The nanobody covers a largely greasy face of its target, where neighbouring β-strands present aromatic and branched side chains, with a few polar and charged groups at the margins. The target is an N-acetyltransferase domain-containing protein from the Terrabacteria group, and the sequence used may be only one domain of it. Structures and outcomes alike were computed, not measured: the effect of each change was inferred from how a predicted complex was rated. Whether any of these designs really binds is unknown.

Target sequence: MVPGNTDIANYSSFNNMVDRLNCSEVDEGFVPTTTLFYFKDSIIIGAVDIRHQLNDKLSNIGGHVGYGVAKSYRGKGYATILLEKALDELKTLNVEVVLMTCNPLNFASQTVMKKCGGYQIESYIKKNGKPVHRYHIPNTK
Starting nanobody sequence: QVQLQESGGGLVQAGGSLRLSCAASGSISSMDMMGWYRQAPGKQREFVAISFSGGTMDAGSVKGRFTISRDNAKNTVYLQMNSLEPEDTAVYYCNVLKEGDKYWGQGTQVTVSA

Here is the predicted structure of the unmutated complex.
Amino acid sequence: MVPGNTDIANYSSFNNMVDRLNCSEVDEGFVPTTTLFYFKDSIIIGAVDIRHQLNDKLSNIGGHVGYGVAKSYRGKGYATILLEKALDELKTLNVEVVLMTCNPLNFASQTVMKKCGGYQIESYIKKNGKPVHRYHIPNTK
Amino acid sequence: QVQLQESGGGLVQAGGSLRLSCAASGSISSMDMMGWYRQAPGKQREFVAISFSGGTMDAGSVKGRFTISRDNAKNTVYLQMNSLEPEDTAVYYCNVLKEGDKYWGQGTQVTVSA
């Protein structure tokens, strides 16, 4: 059910509808993806993209999960909630090690990944010489 | 900085249709989220529809009646509103979420008469 009559953020649950993209997008450099939105006070304050599998590009940059939280809602635990929900979804898809990537200067994201059991692996170096930090998050629970 | 300009609101009889437009100026990419919210008198602003890189999503209350679409070349988002009901009467706001910042338009009034 789409939120509009409840403020689900305060219950640490995520009851938004899940749009599951068809596998037909995989052939054009996309993979099957679920996007979840986090509503608070009847507005979207965050989102998470959950890629069900990796291609060559995503294995280097992007990984299984990308999320964002609106600036005024950061530092309040919403990113952790989004990542935990993404890990649950990926577990049902039998993804036992989740890959995430980030800009090395994104300390908040790296803190969230570590809180969820993530550990850094070998970085990827882009063509411009700038590194991308990469993390594995065990997801066997 | 993003500036938003809505248009297309007005008065319409129940069962009618309207198409809202919102043009964004400034630094906008195809990866930024664009959408619509509405606020009826005395009520909280509520979600209507959003266009994002993975597709679109609509609120349940407007599903099947409203369609969001986007023209990335023009940085413009549209809301086609069909089968309008008096309960759809509200100020409709365009919204952009860019890198964690939320930008709002001035709003356009939609009034649906019985």

Residues are numbered sequentially along each chain, not by an antibody scheme. In the starting model, the binder's Met33 (first hypervariable loop, CDR1), Ile50, Phe52 and Met57 (CDR2) all lay against the target's Phe37. Framework residues Tyr37 and Phe47 covered the target's Ile43 and Ile44, and Phe47 also met Phe39. In CDR3, Asp101 formed a salt bridge with the target's Lys71, and the Lys102 side chain hydrogen-bonded to the backbone of Ile44.

Trial 1 combined two CDR2 replacements, histidine in place of Phe52 and arginine in place of Gly55. Phe52 had packed against the target's Thr35 and Phe37, while Gly55 had made no steady contact. The paired mutation was predicted to boost affinity for the target, and it became the best design so far. His52 now hydrogen-bonded to Asp49, and Arg55 formed a salt bridge with Asp49 and a hydrogen bond to Thr35. Opposite charges probably helped, but the pose also shifted and the two contributions cannot be separated here.

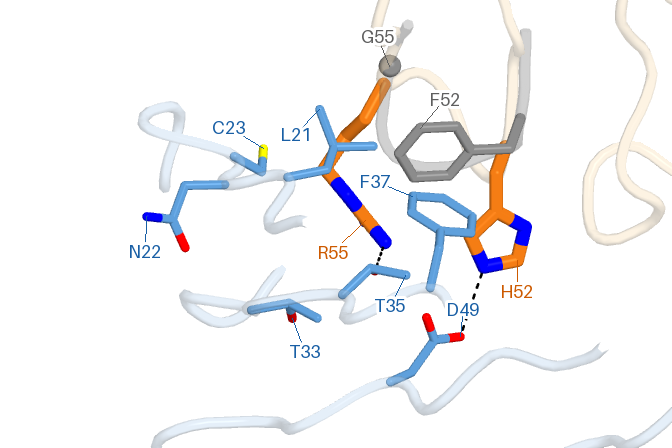
Histidine in place of Phe52 and arginine in place of Gly55, near the target's Thr35, Phe37 and Asp49 (old side chains gray, new ones orange, target residues blue). The close-ups each come from a single predicted structure, whose polar contacts are dashed; some don't hold up in repeat predictions, and the text doesn't count them.

Trial 2 paired two CDR3 replacements, serine in place of Leu97 and asparagine in place of Asp101. Leu97 had packed on the target's Ala70, and Asp101 had held its salt bridge with Lys71. The interface with the target after this pair was predicted to be much less stable, and the best design so far was kept. The model settled on no reliable placement, so there are no new contacts to read. Loss of the negative charge facing Lys71 may have contributed, though the pair leaves this open.

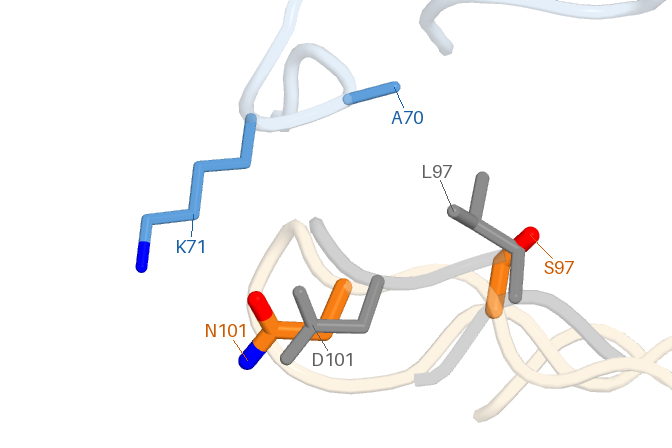
Serine in place of Leu97 and asparagine in place of Asp101, near the target's Ala70 and Lys71.

Trial 3 placed methionine in place of Leu97, which still rested on Ala70. Next to the best design so far, the variant was predicted to bind the target better, and it took over that role. Met97 kept the contact with Ala70 and added one with Val69. A longer, flexible, nonpolar side chain plausibly covers more of this greasy spot.

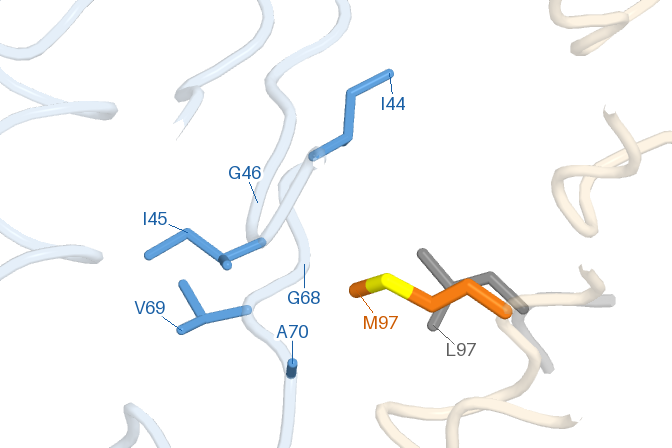
Methionine in place of Leu97, near the target's Val69 and Ala70.

Trial 4 combined phenylalanine in place of Met57, in CDR2, with arginine in place of Met97. Met57 had packed on the target's Phe37 and Phe39, and Met97 on Val69 and Ala70. Per the model, the pair probably lowers affinity for the target by a large margin, so it was not carried forward. No dependable pose emerged. A charged side chain is a poor match for the nonpolar surroundings of position 97, but the effect of either replacement alone is unknown.

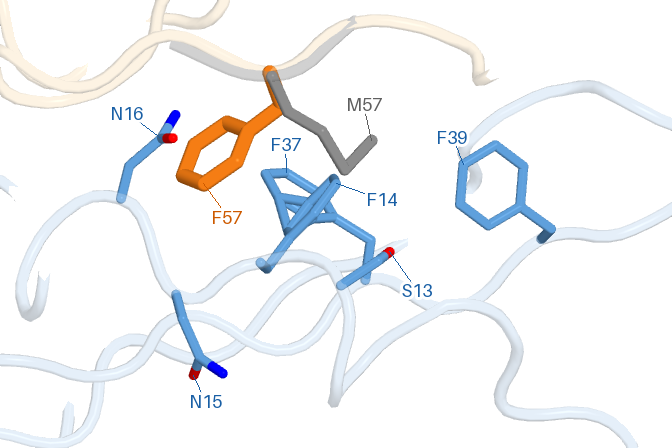
Phenylalanine in place of Met57, laid onto the earlier design's pose, near the target's Phe14, Phe37 and Phe39.

Trial 5 changed two CDR2 neighbours, with aspartate in place of Ile50 and glycine in place of Ser53. Ile50 had packed on the target's Phe37, whereas Ser53 had only grazed Asp49. This pair was predicted to compromise affinity for the target severely, and the best design so far stood. Again the modelled placement was unreliable. Aspartate would set a negative charge against an aromatic ring, a likely though unisolated cause.

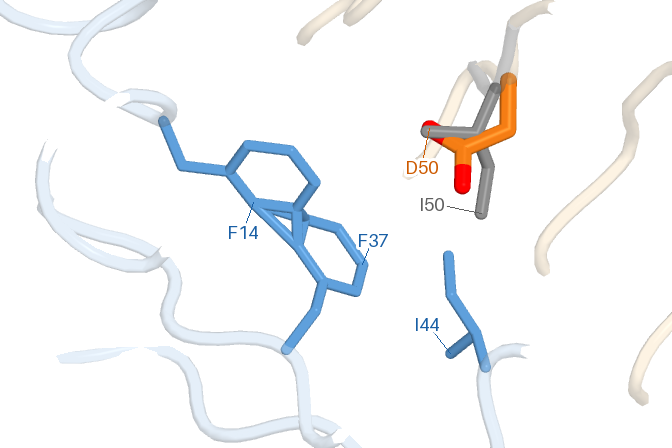
Aspartate in place of Ile50, laid onto the earlier design's pose, near the target's Phe37 and Ile44.

Trial 6 tested serine in place of Thr56, a CDR2 residue without a steady contact. The interface with the target was predicted to be about as stable as before, and the best design so far was retained. Ser56 made only a glancing contact with the target's Asn16. Both side chains are small and carry a hydroxyl, which fits the lack of change.

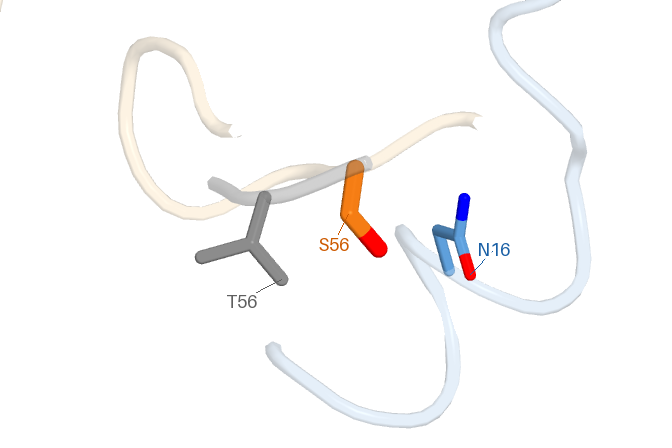
Serine in place of Thr56, near the target's Asn16.

Trial 7 combined glycine in place of Arg55 with phenylalanine in place of Met97. Arg55 had packed on the target's Thr33, hydrogen-bonded to Thr35 and paired with Asp49; Met97 had covered Val69 and Ala70. Next to the best design so far, the variant was predicted to bind the target far worse, and it was dropped. Phe97 reached Ile45 and Gly46 as well as Val69 and Ala70, but Gly55 held nothing steadily and the binder's Trp104 lost Ile43. The added aromatic contacts evidently did not make up for what was lost, perhaps chiefly the arginine's charge.

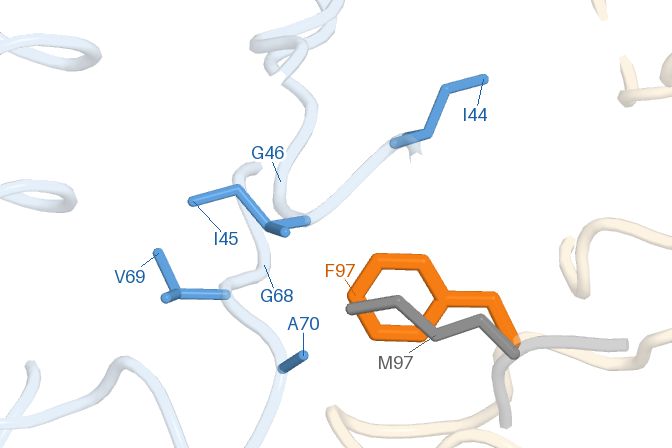
Phenylalanine in place of Met97, near the target's Ile45, Gly46, Val69 and Ala70.

Trial 8 put alanine in place of Ile50 and asparagine in place of Arg55. The isoleucine had packed on Phe37, and the arginine had the same contacts with Thr33, Thr35 and Asp49 as before. Per the model, the pair probably lowers affinity for the target greatly, and the best design so far did not change. No trustworthy pose was obtained. Asparagine is shorter than arginine and uncharged, and alanine offers less nonpolar surface; either could have mattered.

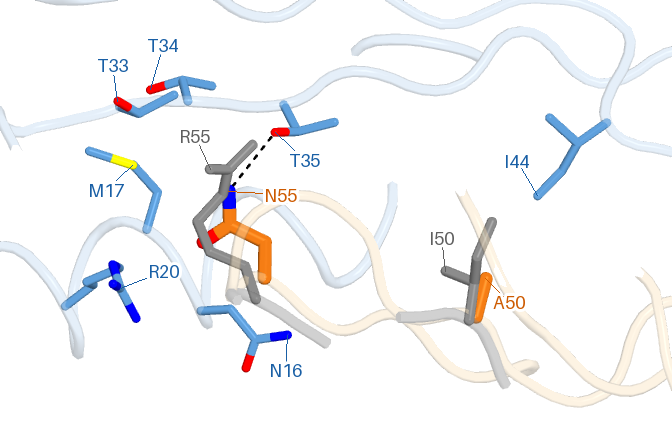
Alanine in place of Ile50 and asparagine in place of Arg55, near the target's Thr33, Thr35 and Ile44.

Trial 9 introduced tyrosine in place of Ser53, which had only brushed Asp49. The mutation was predicted to compromise affinity for the target, and it was not adopted. Tyr53 packed on Asp49, while Met97 lost its contact with Val69. A bulky aromatic ring beside an acidic residue seems to have gained little here.

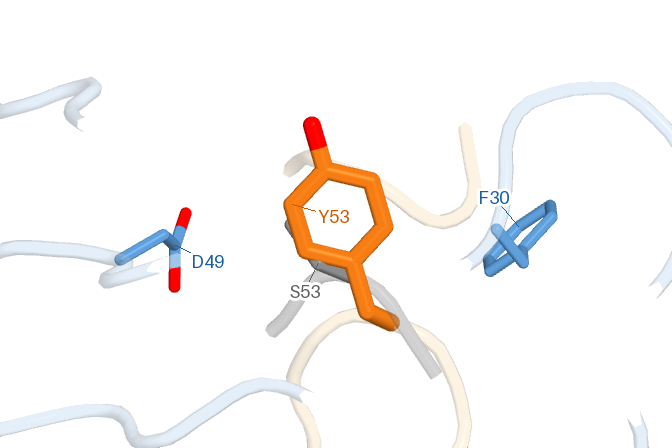
Tyrosine in place of Ser53, near the target's Phe30 and Asp49.

Trial 10 joined glycine in place of Arg55 with phenylalanine in place of Met57. At stake were the arginine's links to Thr33, Thr35 and Asp49 and the methionine's packing on Phe37 and Phe39. The interface with the target was predicted to be far less stable, leaving the best design so far in place. Phe57 kept Phe37 but not Phe39, Gly55 made no steady contact, and the pose shifted, with several CDR3 contacts lost. Removing the arginine's charge is a plausible contributor.

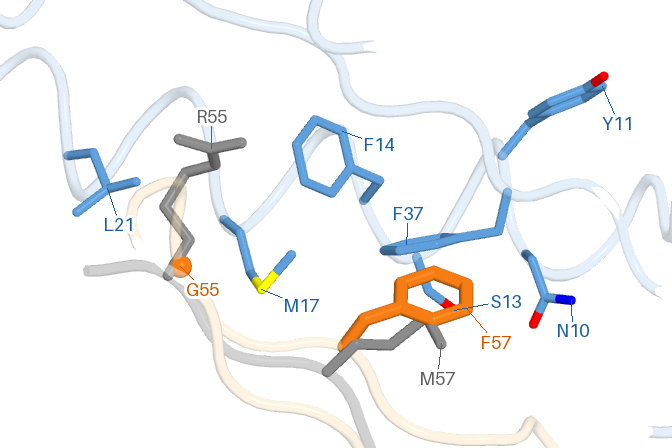
Phenylalanine in place of Met57 and glycine in place of Arg55, near the target's Phe14, Met17 and Phe37.

Trial 11 made the glycine replacement of Arg55 alone, removing the same contacts with Thr33, Thr35 and Asp49. Next to the best design so far, the variant was predicted to bind the target much worse, and it was rejected. Gly55 merely skimmed the target's Arg20, and Met97 let go of Val69. With no second replacement involved, the large drop can be assigned to losing Arg55, probably because glycine has no side chain to answer Asp49.

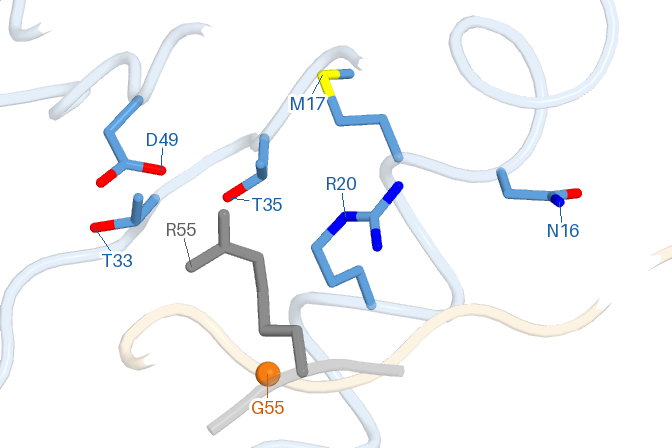
Glycine in place of Arg55, near the target's Thr33, Thr35 and Asp49.

Trial 12 paired glycine in place of Ser53 with isoleucine in place of Lys102, in CDR3. Ser53 had scarcely met Asp49; Lys102 had packed on Ala70 and hydrogen-bonded through its side chain to the backbone of Ile44. Per the model, the pair probably boosts affinity for the target, and it became the best design so far. Ile102 kept Ala70 but gave up the hydrogen bond, Met33 gained Ile44, and Met97 lost Val69. A nonpolar side chain may suit this greasy area better than a charged one, though the share owed to Gly53 is unknown.

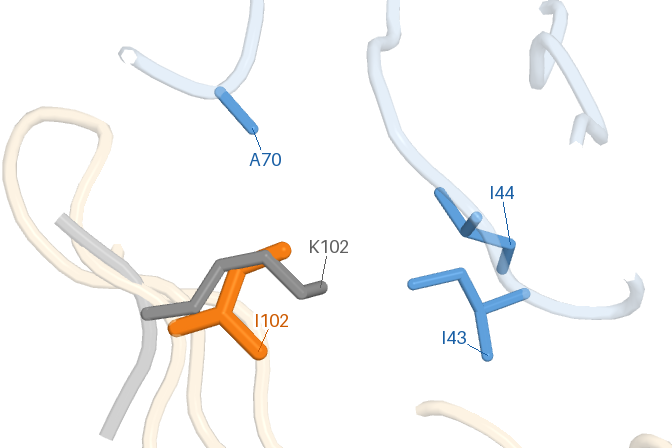
Isoleucine in place of Lys102, near the target's Ile43, Ile44 and Ala70.

Trial 13 set valine in place of Ile50, which now packed on both Phe37 and Ile44. The mutation was predicted to spare affinity for the target, and the best design so far remained. Val50 touched the same two residues. Both side chains are branched and nonpolar, which probably explains the close match.

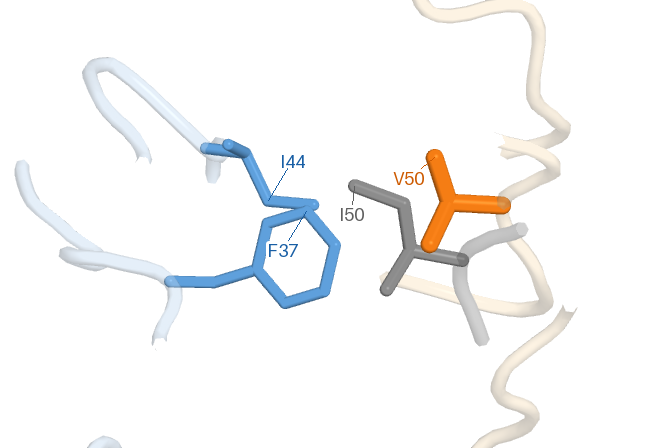
Valine in place of Ile50, near the target's Phe37 and Ile44.

Trial 14 placed aspartate in place of Gly53, which had no steady contact. The interface with the target was predicted to be about as stable as before, so the best design so far was kept. Asp53 came close to the target's Asp49, and Met33 lost Ile44. Like charges should repel, yet no cost appeared, and the contacts do not explain why.

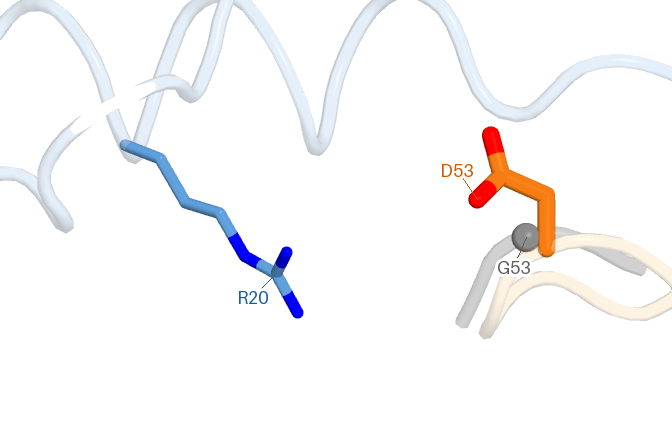
Aspartate in place of Gly53, near the target's Arg20.

Trial 15 combined phenylalanine in place of His52 with arginine in place of Met97. His52 had hydrogen-bonded to Asp49, and Met97 had packed on Ala70. Next to the best design so far, the variant was predicted to bind the target far worse, and it was set aside. Phe52 packed on Thr35 and Phe37, and Arg97 hydrogen-bonded to the backbone of Ile44, but the pose shifted, and Met33 and Arg55 lost contacts. Exchanging a nonpolar side chain for a charged one at position 97 may again have hurt, though the pair does not isolate it.

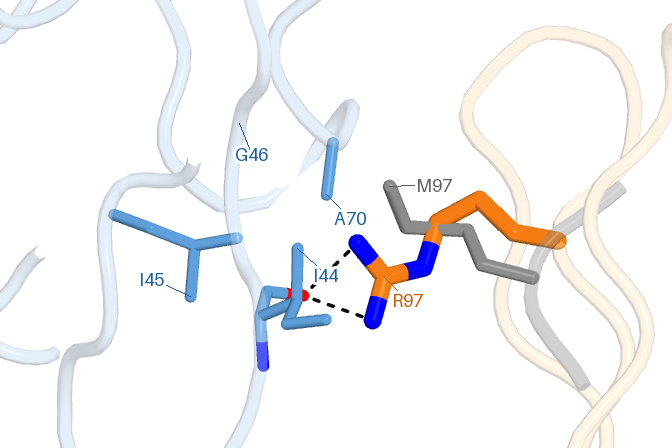
Arginine in place of Met97, near the target's Ile44, Ile45, Gly46 and Ala70.

The overall best was the design from trial 12, predicted to bind far better than the starting nanobody. It carries His52, Gly53, Arg55, Met97 and Ile102.

Best nanobody sequence: QVQLQESGGGLVQAGGSLRLSCAASGSISSMDMMGWYRQAPGKQREFVAISHGGRTMDAGSVKGRFTISRDNAKNTVYLQMNSLEPEDTAVYYCNVMKEGDIYWGQGTQVTVSA

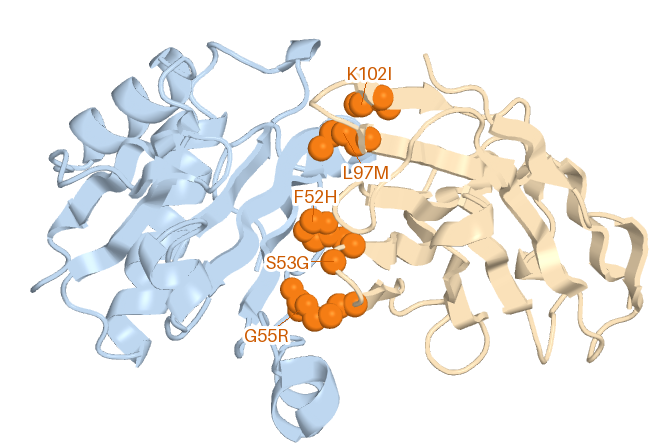
The whole final complex, with the target pale blue, the binder pale orange and the side chains that differ from the start shown as orange spheres.

Taken together, the predictions favor a binder that lays nonpolar side chains over the target's Phe37, Phe39, Ile43 and Ile44 and places charge only where the target can answer it. The clearest requirement is arginine at position 55, near Thr35 and Asp49, since glycine alone there was costly. At position 50, isoleucine and valine served equally well; aspartate and alanine appeared only in failed pairs. Methionine was better than leucine at position 97 beside Ala70, while serine, phenylalanine and arginine there failed only in company, so their own effects stay uncertain. Position 53 accepted glycine or aspartate but not bulky tyrosine, and position 56 tolerated either serine or threonine. Histidine at 52 and isoleucine at 102 each arrived in a favorable pair, so they are reasonable choices without separate proof. Methionine at 57 and aspartate at 101, the latter facing Lys71, are best retained, although their replacements were never tested alone. What the predictions most advise against is giving up Arg55; burying a charge against the greasy strands also looks unwise, with less certainty.